Student: The target is a GYD domain-containing protein from Trebonia sp.

Target sequence: MSTYLYHLVQTPATLAKLIAAPEDRRQTIEPIYKAVGGSVLGFWYGVGGTDVYVLGDLPDDVVATALATRVTSSGAFSSVTTTKLLTVADMLTALGGSAATAAYRAPGEPA

Starting minibinder sequence: DIEWIKKQAEEHPDISYVDIIMGVIILTEAAYEKGYPDATFTLKPLKDGSAELSASYGNEEDTLILPKKKKSNQ

This is the structural model for those sequences.
Amino acid sequence: MSTYLYHLVQTPATLAKLIAAPEDRRQTIEPIYKAVGGSVLGFWYGVGGTDVYVLGDLPDDVVATALATRVTSSGAFSSVTTTKLLTVADMLTALGGSAATAAYRAPGEPA
Amino acid sequence: DIEWIKKQAEEHPDISYVDIIMGVIILTEAAYEKGYPDATFTLKPLKDGSAELSASYGNEEDTLILPKKKKSNQ
């Protein structure tokens, strides 16, 4: 289980359809996340309404990519970007691994 | 459910994990368009090595055929 942020840019055609028939897109996507073992943590629009941000948990990178490619193939968005996020704990673990560089010293200097 | 999907991929080695995921996504979208936020899934192998993925919701059933994995000689 990992956390992913999608950034989607709606086309003018998609916005025109949503103006004609407004819908709650968070409610549309929540069942899809659930069906693949994930959950939606947040759903936002950028001011202006063209940008969509979806934060959610998904089981792995393959599931996250399958969802992203399905969304991209719909033609509703001019851009779909997927960002896999680290927790603070993940980052602290990574920083602990970099402690080997703290042992690095110039040639001829003591440890 | 991801555990159900993983189990299907293990029990049906001729059907790819990614194709099961995509089929679940497609049928979930279709169920939602008809006003059903949840569906129950079944996967049934066919004689030719393909499989029938079915979603049940309300009094309806929707079905997709998932292809048999291509053998790789590479």

All structures and binding outcomes here are computed predictions, with no affinity measurements behind them.

The first step changes the binder's M to F at position 22 and T to A at position 28. What happens?

Tutor: Both sit in the binder's second helix, where M22 rests against the target's A66 and R70, and T28 against its P31, I32 and A35. The pair is predicted to bind worse, so the starting design remains the reference, the best design so far. No reliable bound arrangement emerges, and the effects of the two mutations cannot be separated.

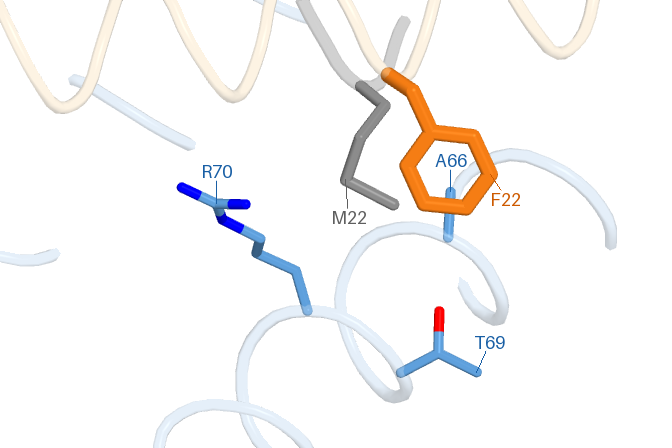
M to F at binder position 22 beside target A66, T69 and R70, with the old side chain gray, the new one orange and target residues blue. Dashes in these pictures mark polar contacts in a single prediction; the text goes by what most predictions agree on, which may be fewer bonds.

Student: What about Y to H at position 17?

Tutor: Y17, in the same helix, hydrogen bonds to target D60 and lies against target V62. Histidine comes out behind in the prediction, and the binder's placement becomes uncertain. The shorter side chain may be unable to reach D60 while also covering V62.

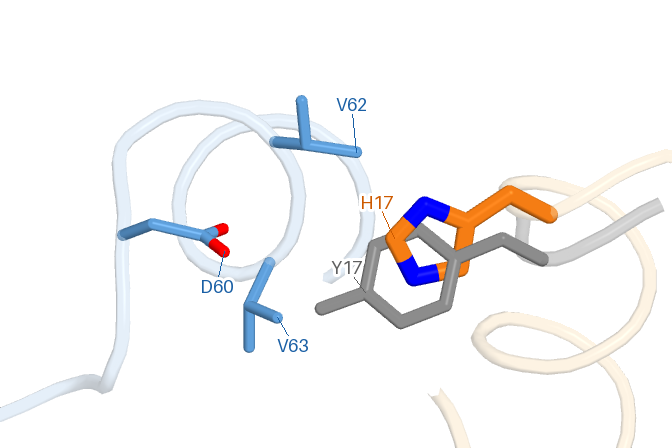
Y to H at binder position 17, with target D60, V62 and V63.

Student: And Y to V at position 32?

Tutor: The binder's Y32, farther along that helix, touches the target's Q27, T28 and P31. Predicted binding is much stronger with valine, and this design becomes the reference. V32 keeps the contacts with target T28 and P31, while binder I25 gains target A66 and L67, and binder P37 gains target P31. A compact side chain here probably lets the helix settle more closely against the target.

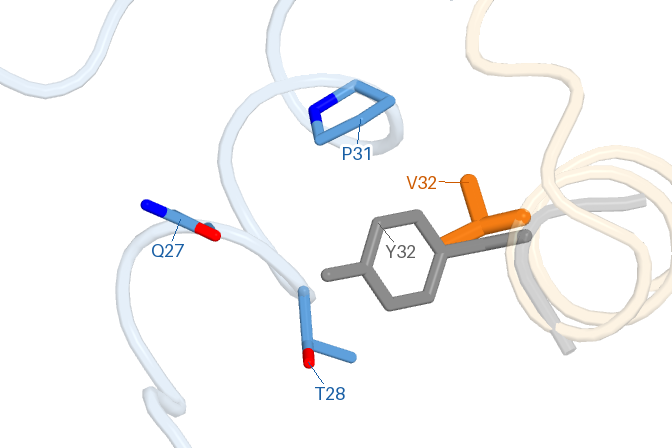
Y to V at binder position 32, with target Q27, T28 and P31.

Student: With V32 in place, how does I to V at position 21 fare?

Tutor: I21 sits in the second helix against target V63. The mutation is predicted to be beneficial and joins the reference. Valine still meets V63, and new packing appears between binder Y17 and target D60, and between binder V18 and target V62. Removing one carbon may let this end of the helix draw closer while preserving the nonpolar contact.

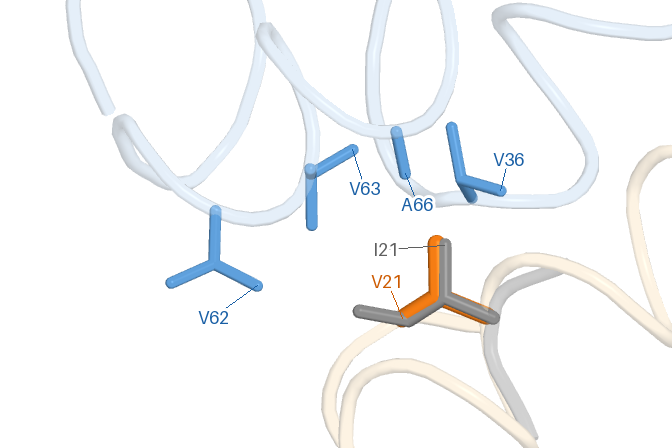
I to V at binder position 21, with target V36, V62, V63 and A66.

Student: What does Y to E at position 17 do?

Tutor: The tyrosine now lies against target D60 and V62, and still hydrogen bonds to D60. Glutamate is predicted to be deleterious, so Y17 stays. The mutation puts a negative charge near the negative D60, which likely trades a hydrogen bond and ring packing for repulsion.

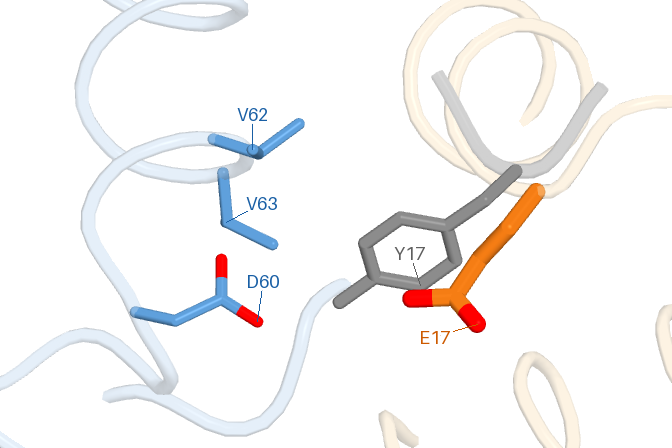
Y to E at binder position 17, with target D60, V62 and V63.

Student: How about I to A at position 25?

Tutor: From the middle of the second helix, I25 reaches the target's I32, V36, A66, L67 and R70. Alanine is predicted to be highly damaging and is dropped. It only grazes I32, V36 and L67. Other contacts shift too: binder Y17 exchanges its packing on target D60 and V62 for V63, binder V21 replaces I5 against target V36, and binder M22 picks up target L67. A methyl group probably leaves this hydrophobic patch underfilled, and the rearrangement does not compensate.

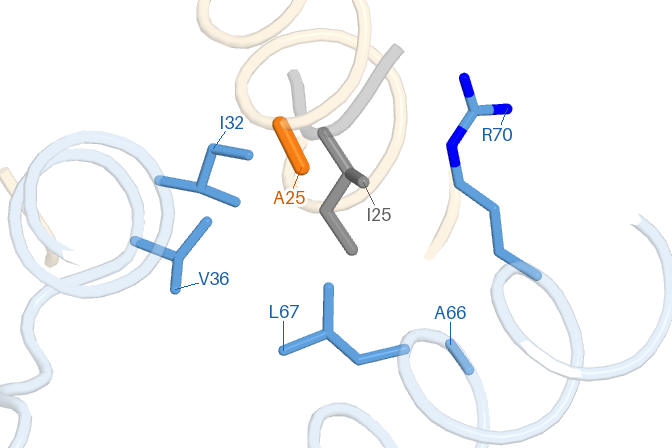
I to A at binder position 25, with target I32, V36, A66, L67 and R70.

Student: This step pairs I to L at position 25 with V to E at position 32. What is the result?

Tutor: I25 occupies that same hydrophobic patch, and binder V32 touches target T28 and P31. The pair comes out far behind the reference in the prediction, with no dependable model of the complex. Leucine branches differently and may fit poorly, or glutamate may bring charge to a spot that suits a nonpolar group. Either could be responsible.

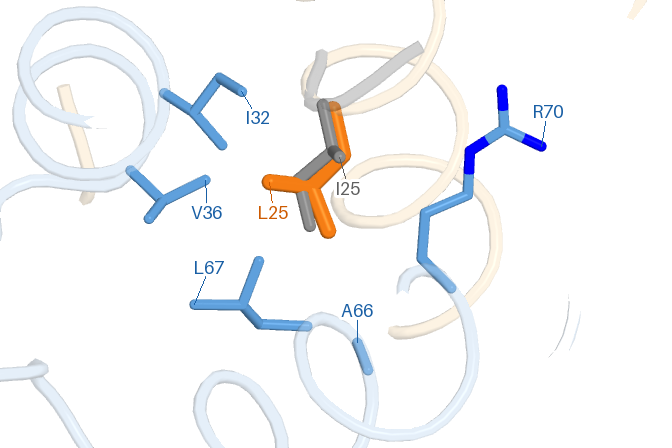
I to L at binder position 25, with target I32, V36, A66, L67 and R70.

Student: What about D to L at position 1 together with M to F at position 22?

Tutor: D1, at the binder's tip, only brushes target K34, A35 and G37, while M22 lies on target A66 and R70. Predicted binding is much weaker, and neither mutation is kept. L1 rests on A35, F22 retains A66 but loses R70, and binder I5 parts from target V36. A rigid ring may follow the arginine less well than flexible methionine, although phenylalanine again arrives with a second mutation.

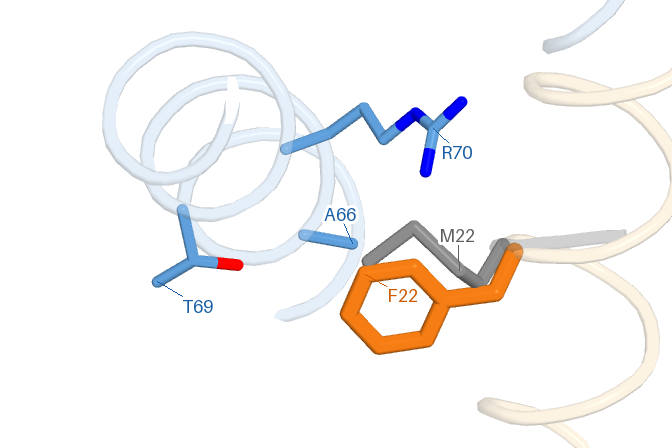
M to F at binder position 22, with target A66, T69 and R70.

Student: And D to W at position 1?

Tutor: The aspartate has just those glancing contacts with target K34, A35 and G37. Tryptophan is predicted to be neutral, leaving the reference unchanged. W1 lies against A35 and forms a backbone-to-backbone hydrogen bond with it, while binder I5 loses target V36. The gain and the loss may cancel.

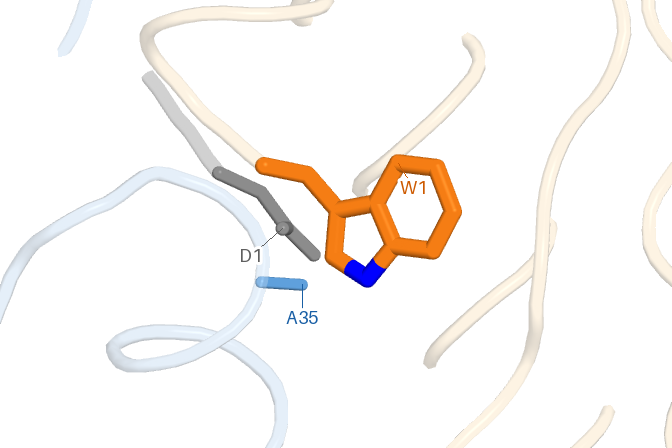
D to W at binder position 1, with target A35.

Student: What happens with M to W at position 22?

Tutor: Methionine spans target A66 and R70. The tryptophan variant is predicted to bind worse, so M22 remains. W22 touches both residues and adds target T69, but binder I25 loses target L67 and binder I26 loses target R70. The bulky ring seems to make its own contacts at its neighbours' expense.

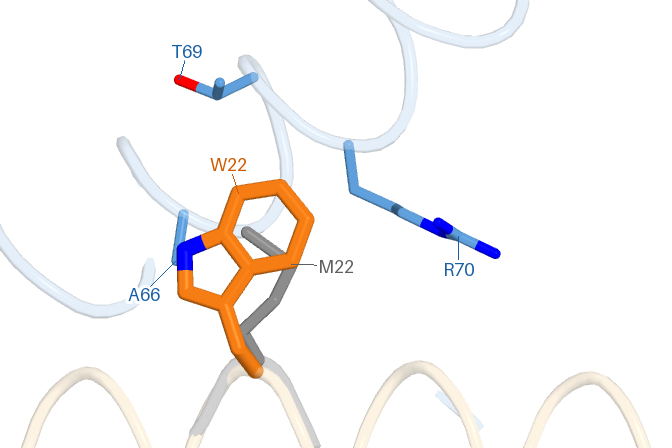
M to W at binder position 22, with target A66, T69 and R70.

Student: How do I to K at position 2 and K to D at position 47 fare together?

Tutor: Both are in binder loops. I2 touches target G37 and P59, whereas K47 has no consistent contact with the target. The pair is predicted to be advantageous, and both mutations enter the reference. K2 keeps only G37, and D47 likewise finds no lasting partner. The contacts do not explain the gain or show which mutation supplies it.

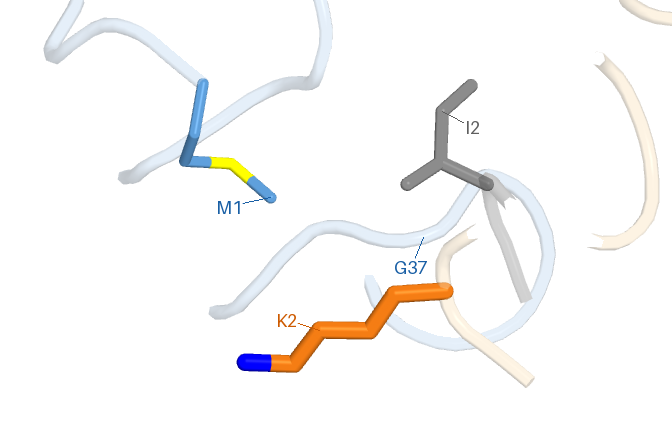
I to K at binder position 2, with target M1 and G37 and the old binder overlaid on the new pose.

Student: What about V to W at position 24?

Tutor: V24, in the second helix, sits against target A35. This variant is predicted to bind far worse and is set aside. It has no trustworthy docked position, but a plausible reason is that the two helices pass too closely here to admit tryptophan.

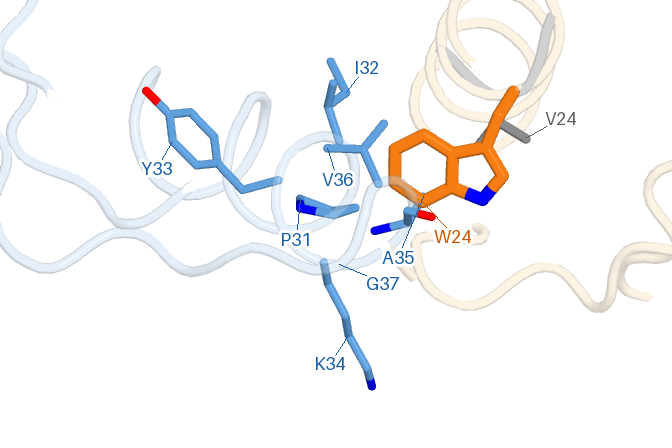
V to W at binder position 24, with the variant overlaid on the earlier design's pose beside target residues P31 through G37.

Student: And I to V at position 25?

Tutor: In the current reference, I25 contacts target I32, V36, A66 and L67. Predicted binding is weaker with valine, so isoleucine stays. V25 holds I32 and L67 but loses V36 and A66. The same trimming that helps at position 21 apparently leaves this side chain too short.

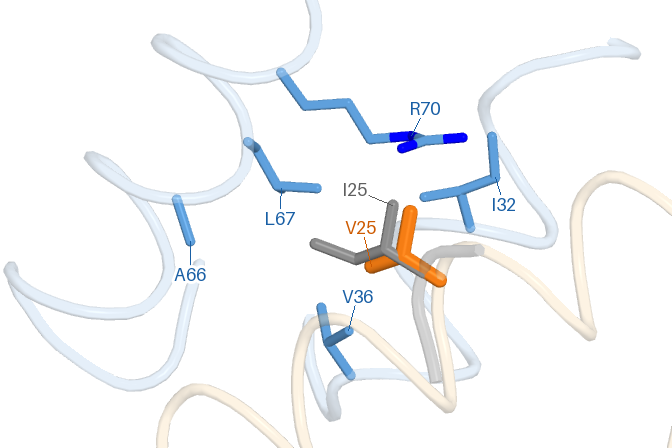
I to V at binder position 25, with target I32, V36, A66, L67 and R70.

Student: This step combines V to K at position 18 and V to R at position 21. How does it go?

Tutor: Binder V18 meets target V62, and binder V21 meets target V63. The combination is predicted to be strongly deleterious and is discarded. No convincing complex is modelled. Long, charged side chains probably suit these close valine contacts poorly, even with the target's acidic D60 nearby, though each mutation's share is unknown.

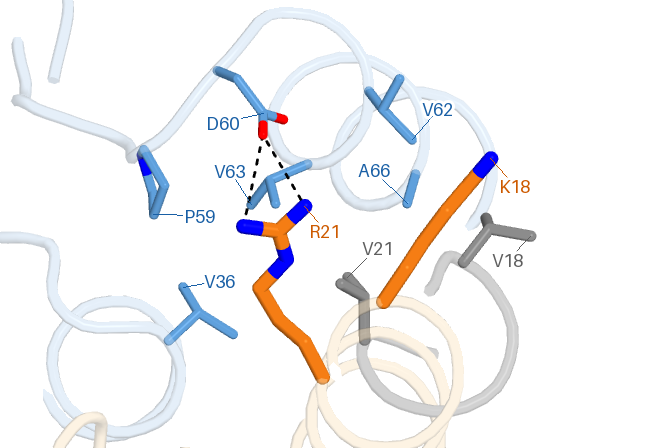
V to K at binder position 18 and V to R at position 21, with target V36, P59, D60, V62, V63 and A66.

Student: What about I to V at position 26 with T to A at position 28?

Tutor: In the second helix, I26 leans on target R70, and the binder's T28 on target P31, I32 and A35. The pair is predicted to be tolerated, with no gain to displace the reference. V26 only skims R70, and A28 keeps just I32, so the lost contacts appear dispensable. That casts suspicion on phenylalanine in the first step, although the surrounding sequence differs.

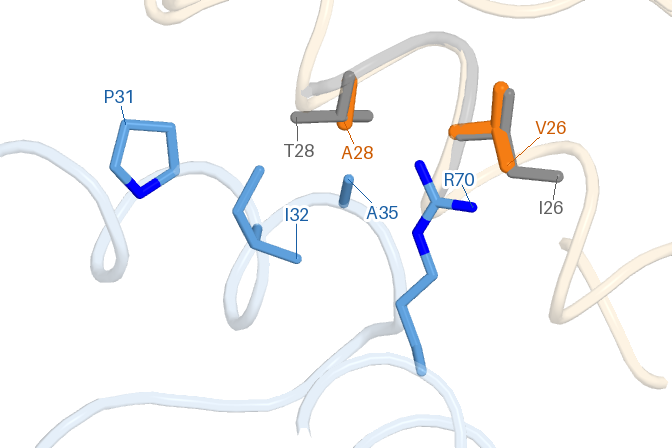
I to V at binder position 26 and T to A at position 28, with target P31, I32, A35 and R70.

Student: What does I to V at position 5 do?

Tutor: I5 reaches target V36 from the binder's first helix. Valine comes out about level in the prediction, and the reference keeps I5. V5 makes only faint contact with target A35 and V36, suggesting that snug packing here contributes little.

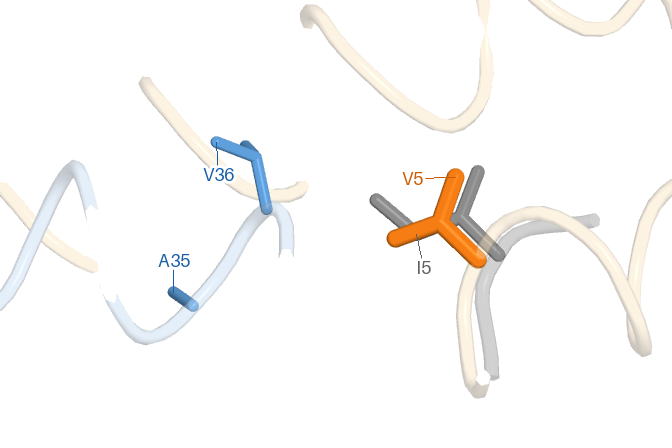
I to V at binder position 5, with target A35 and V36.

Student: How about V to L at position 21 with T to S at position 28?

Tutor: V21 touches target V63, and binder T28 touches target P31, I32 and A35. Together the mutations are predicted to be very damaging, and neither is retained. L21 spreads across target V36, V62, V63 and A66, while S28 keeps only I32. Binder Y17, V18 and M22 lose their packing on target D60, V62 and R70, respectively. Since alanine seems acceptable at position 28, leucine may be propping the helix away, but serine could also contribute.

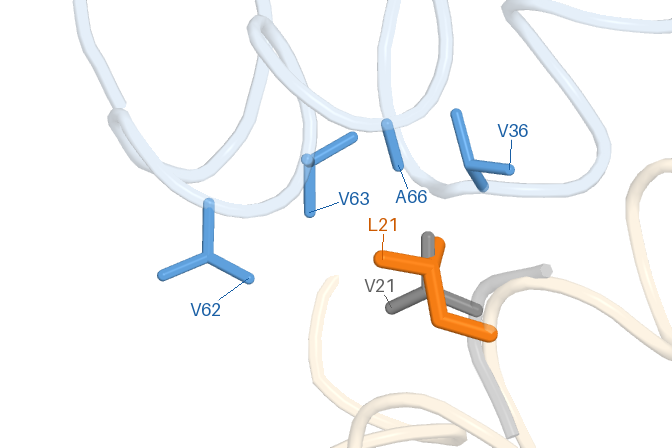
V to L at binder position 21, with target V36, V62, V63 and A66.

Student: And I to V at position 26 on its own?

Tutor: I26 rests on target R70. Predicted binding is essentially unchanged, and the reference stands. V26 again only brushes the arginine, which supports the idea that this contact is a minor one.

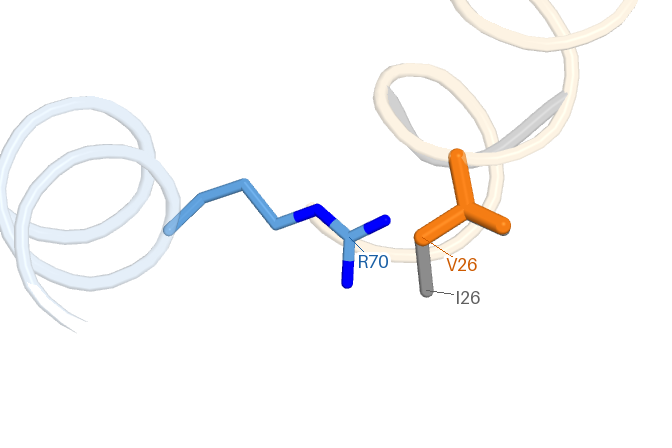
I to V at binder position 26, with target R70.

Student: What happens with I to T at position 25?

Tutor: Isoleucine bridges target I32, V36, A66 and L67. Threonine comes out behind in the prediction and is not adopted. T25 retains only L67, probably because it is too short for the patch and brings a hydroxyl group among nonpolar side chains.

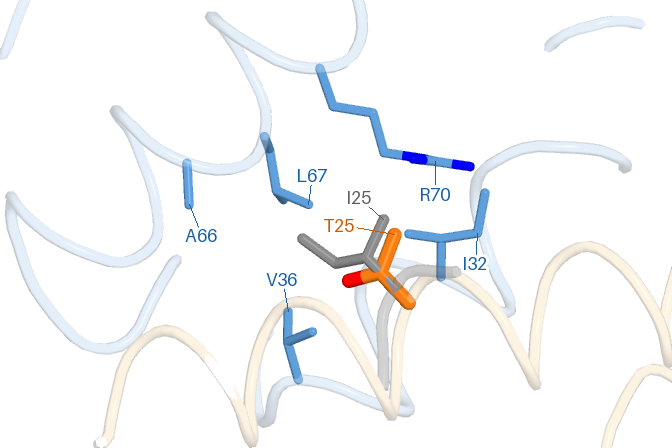
I to T at binder position 25, with target I32, V36, A66, L67 and R70.

Student: Which design is best overall?

Tutor: It is the reference carrying I to K at position 2, I to V at position 21, Y to V at position 32 and K to D at position 47. It is predicted to bind far better than the starting design, and its interface is modelled with confidence.

Final sequence: DKEWIKKQAEEHPDISYVDIVMGVIILTEAAVEKGYPDATFTLKPLDDGSAELSASYGNEEDTLILPKKKKSNQ

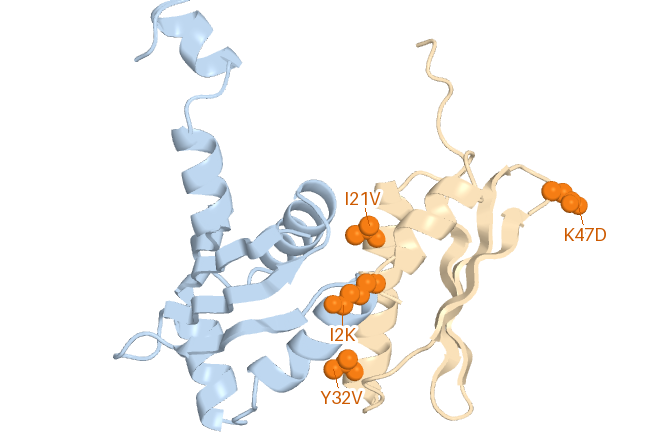
The whole final complex, with the target pale blue, the binder pale orange and side chains that differ from the start shown as orange spheres.

Student: So what does this target want from a binder?

Tutor: The predictions favor a helix with closely fitted nonpolar side chains. At its centre, isoleucine at position 25 spans target I32, V36, A66 and L67, and is preferred to alanine, valine or threonine. Compact valines suit position 21, against target V63, and position 32, against target T28 and P31. At position 17, tyrosine offers both a hydrogen bond to target D60 and a ring to cover target V62 and V63.

Around these, the favored design keeps V18 on target V62, V24 on target A35, and flexible M22 across target A66 and R70. It also has modelled salt bridges from binder E29 to target R70 and from binder D38 to target K34, although no step tests them. Binder positions 1, 5 and 26, and probably 28, allow some variation.

The predictions argue against negative charge beside target D60, bulky rings at binder positions 22, 24 and 32, and a shorter side chain at position 25. Less certainly, because those mutations come in pairs, they also disfavor charge at positions 18, 21 and 32. Above all, they favor side chains that let the whole helix sit well over those that add contacts of their own while their neighbours lose theirs.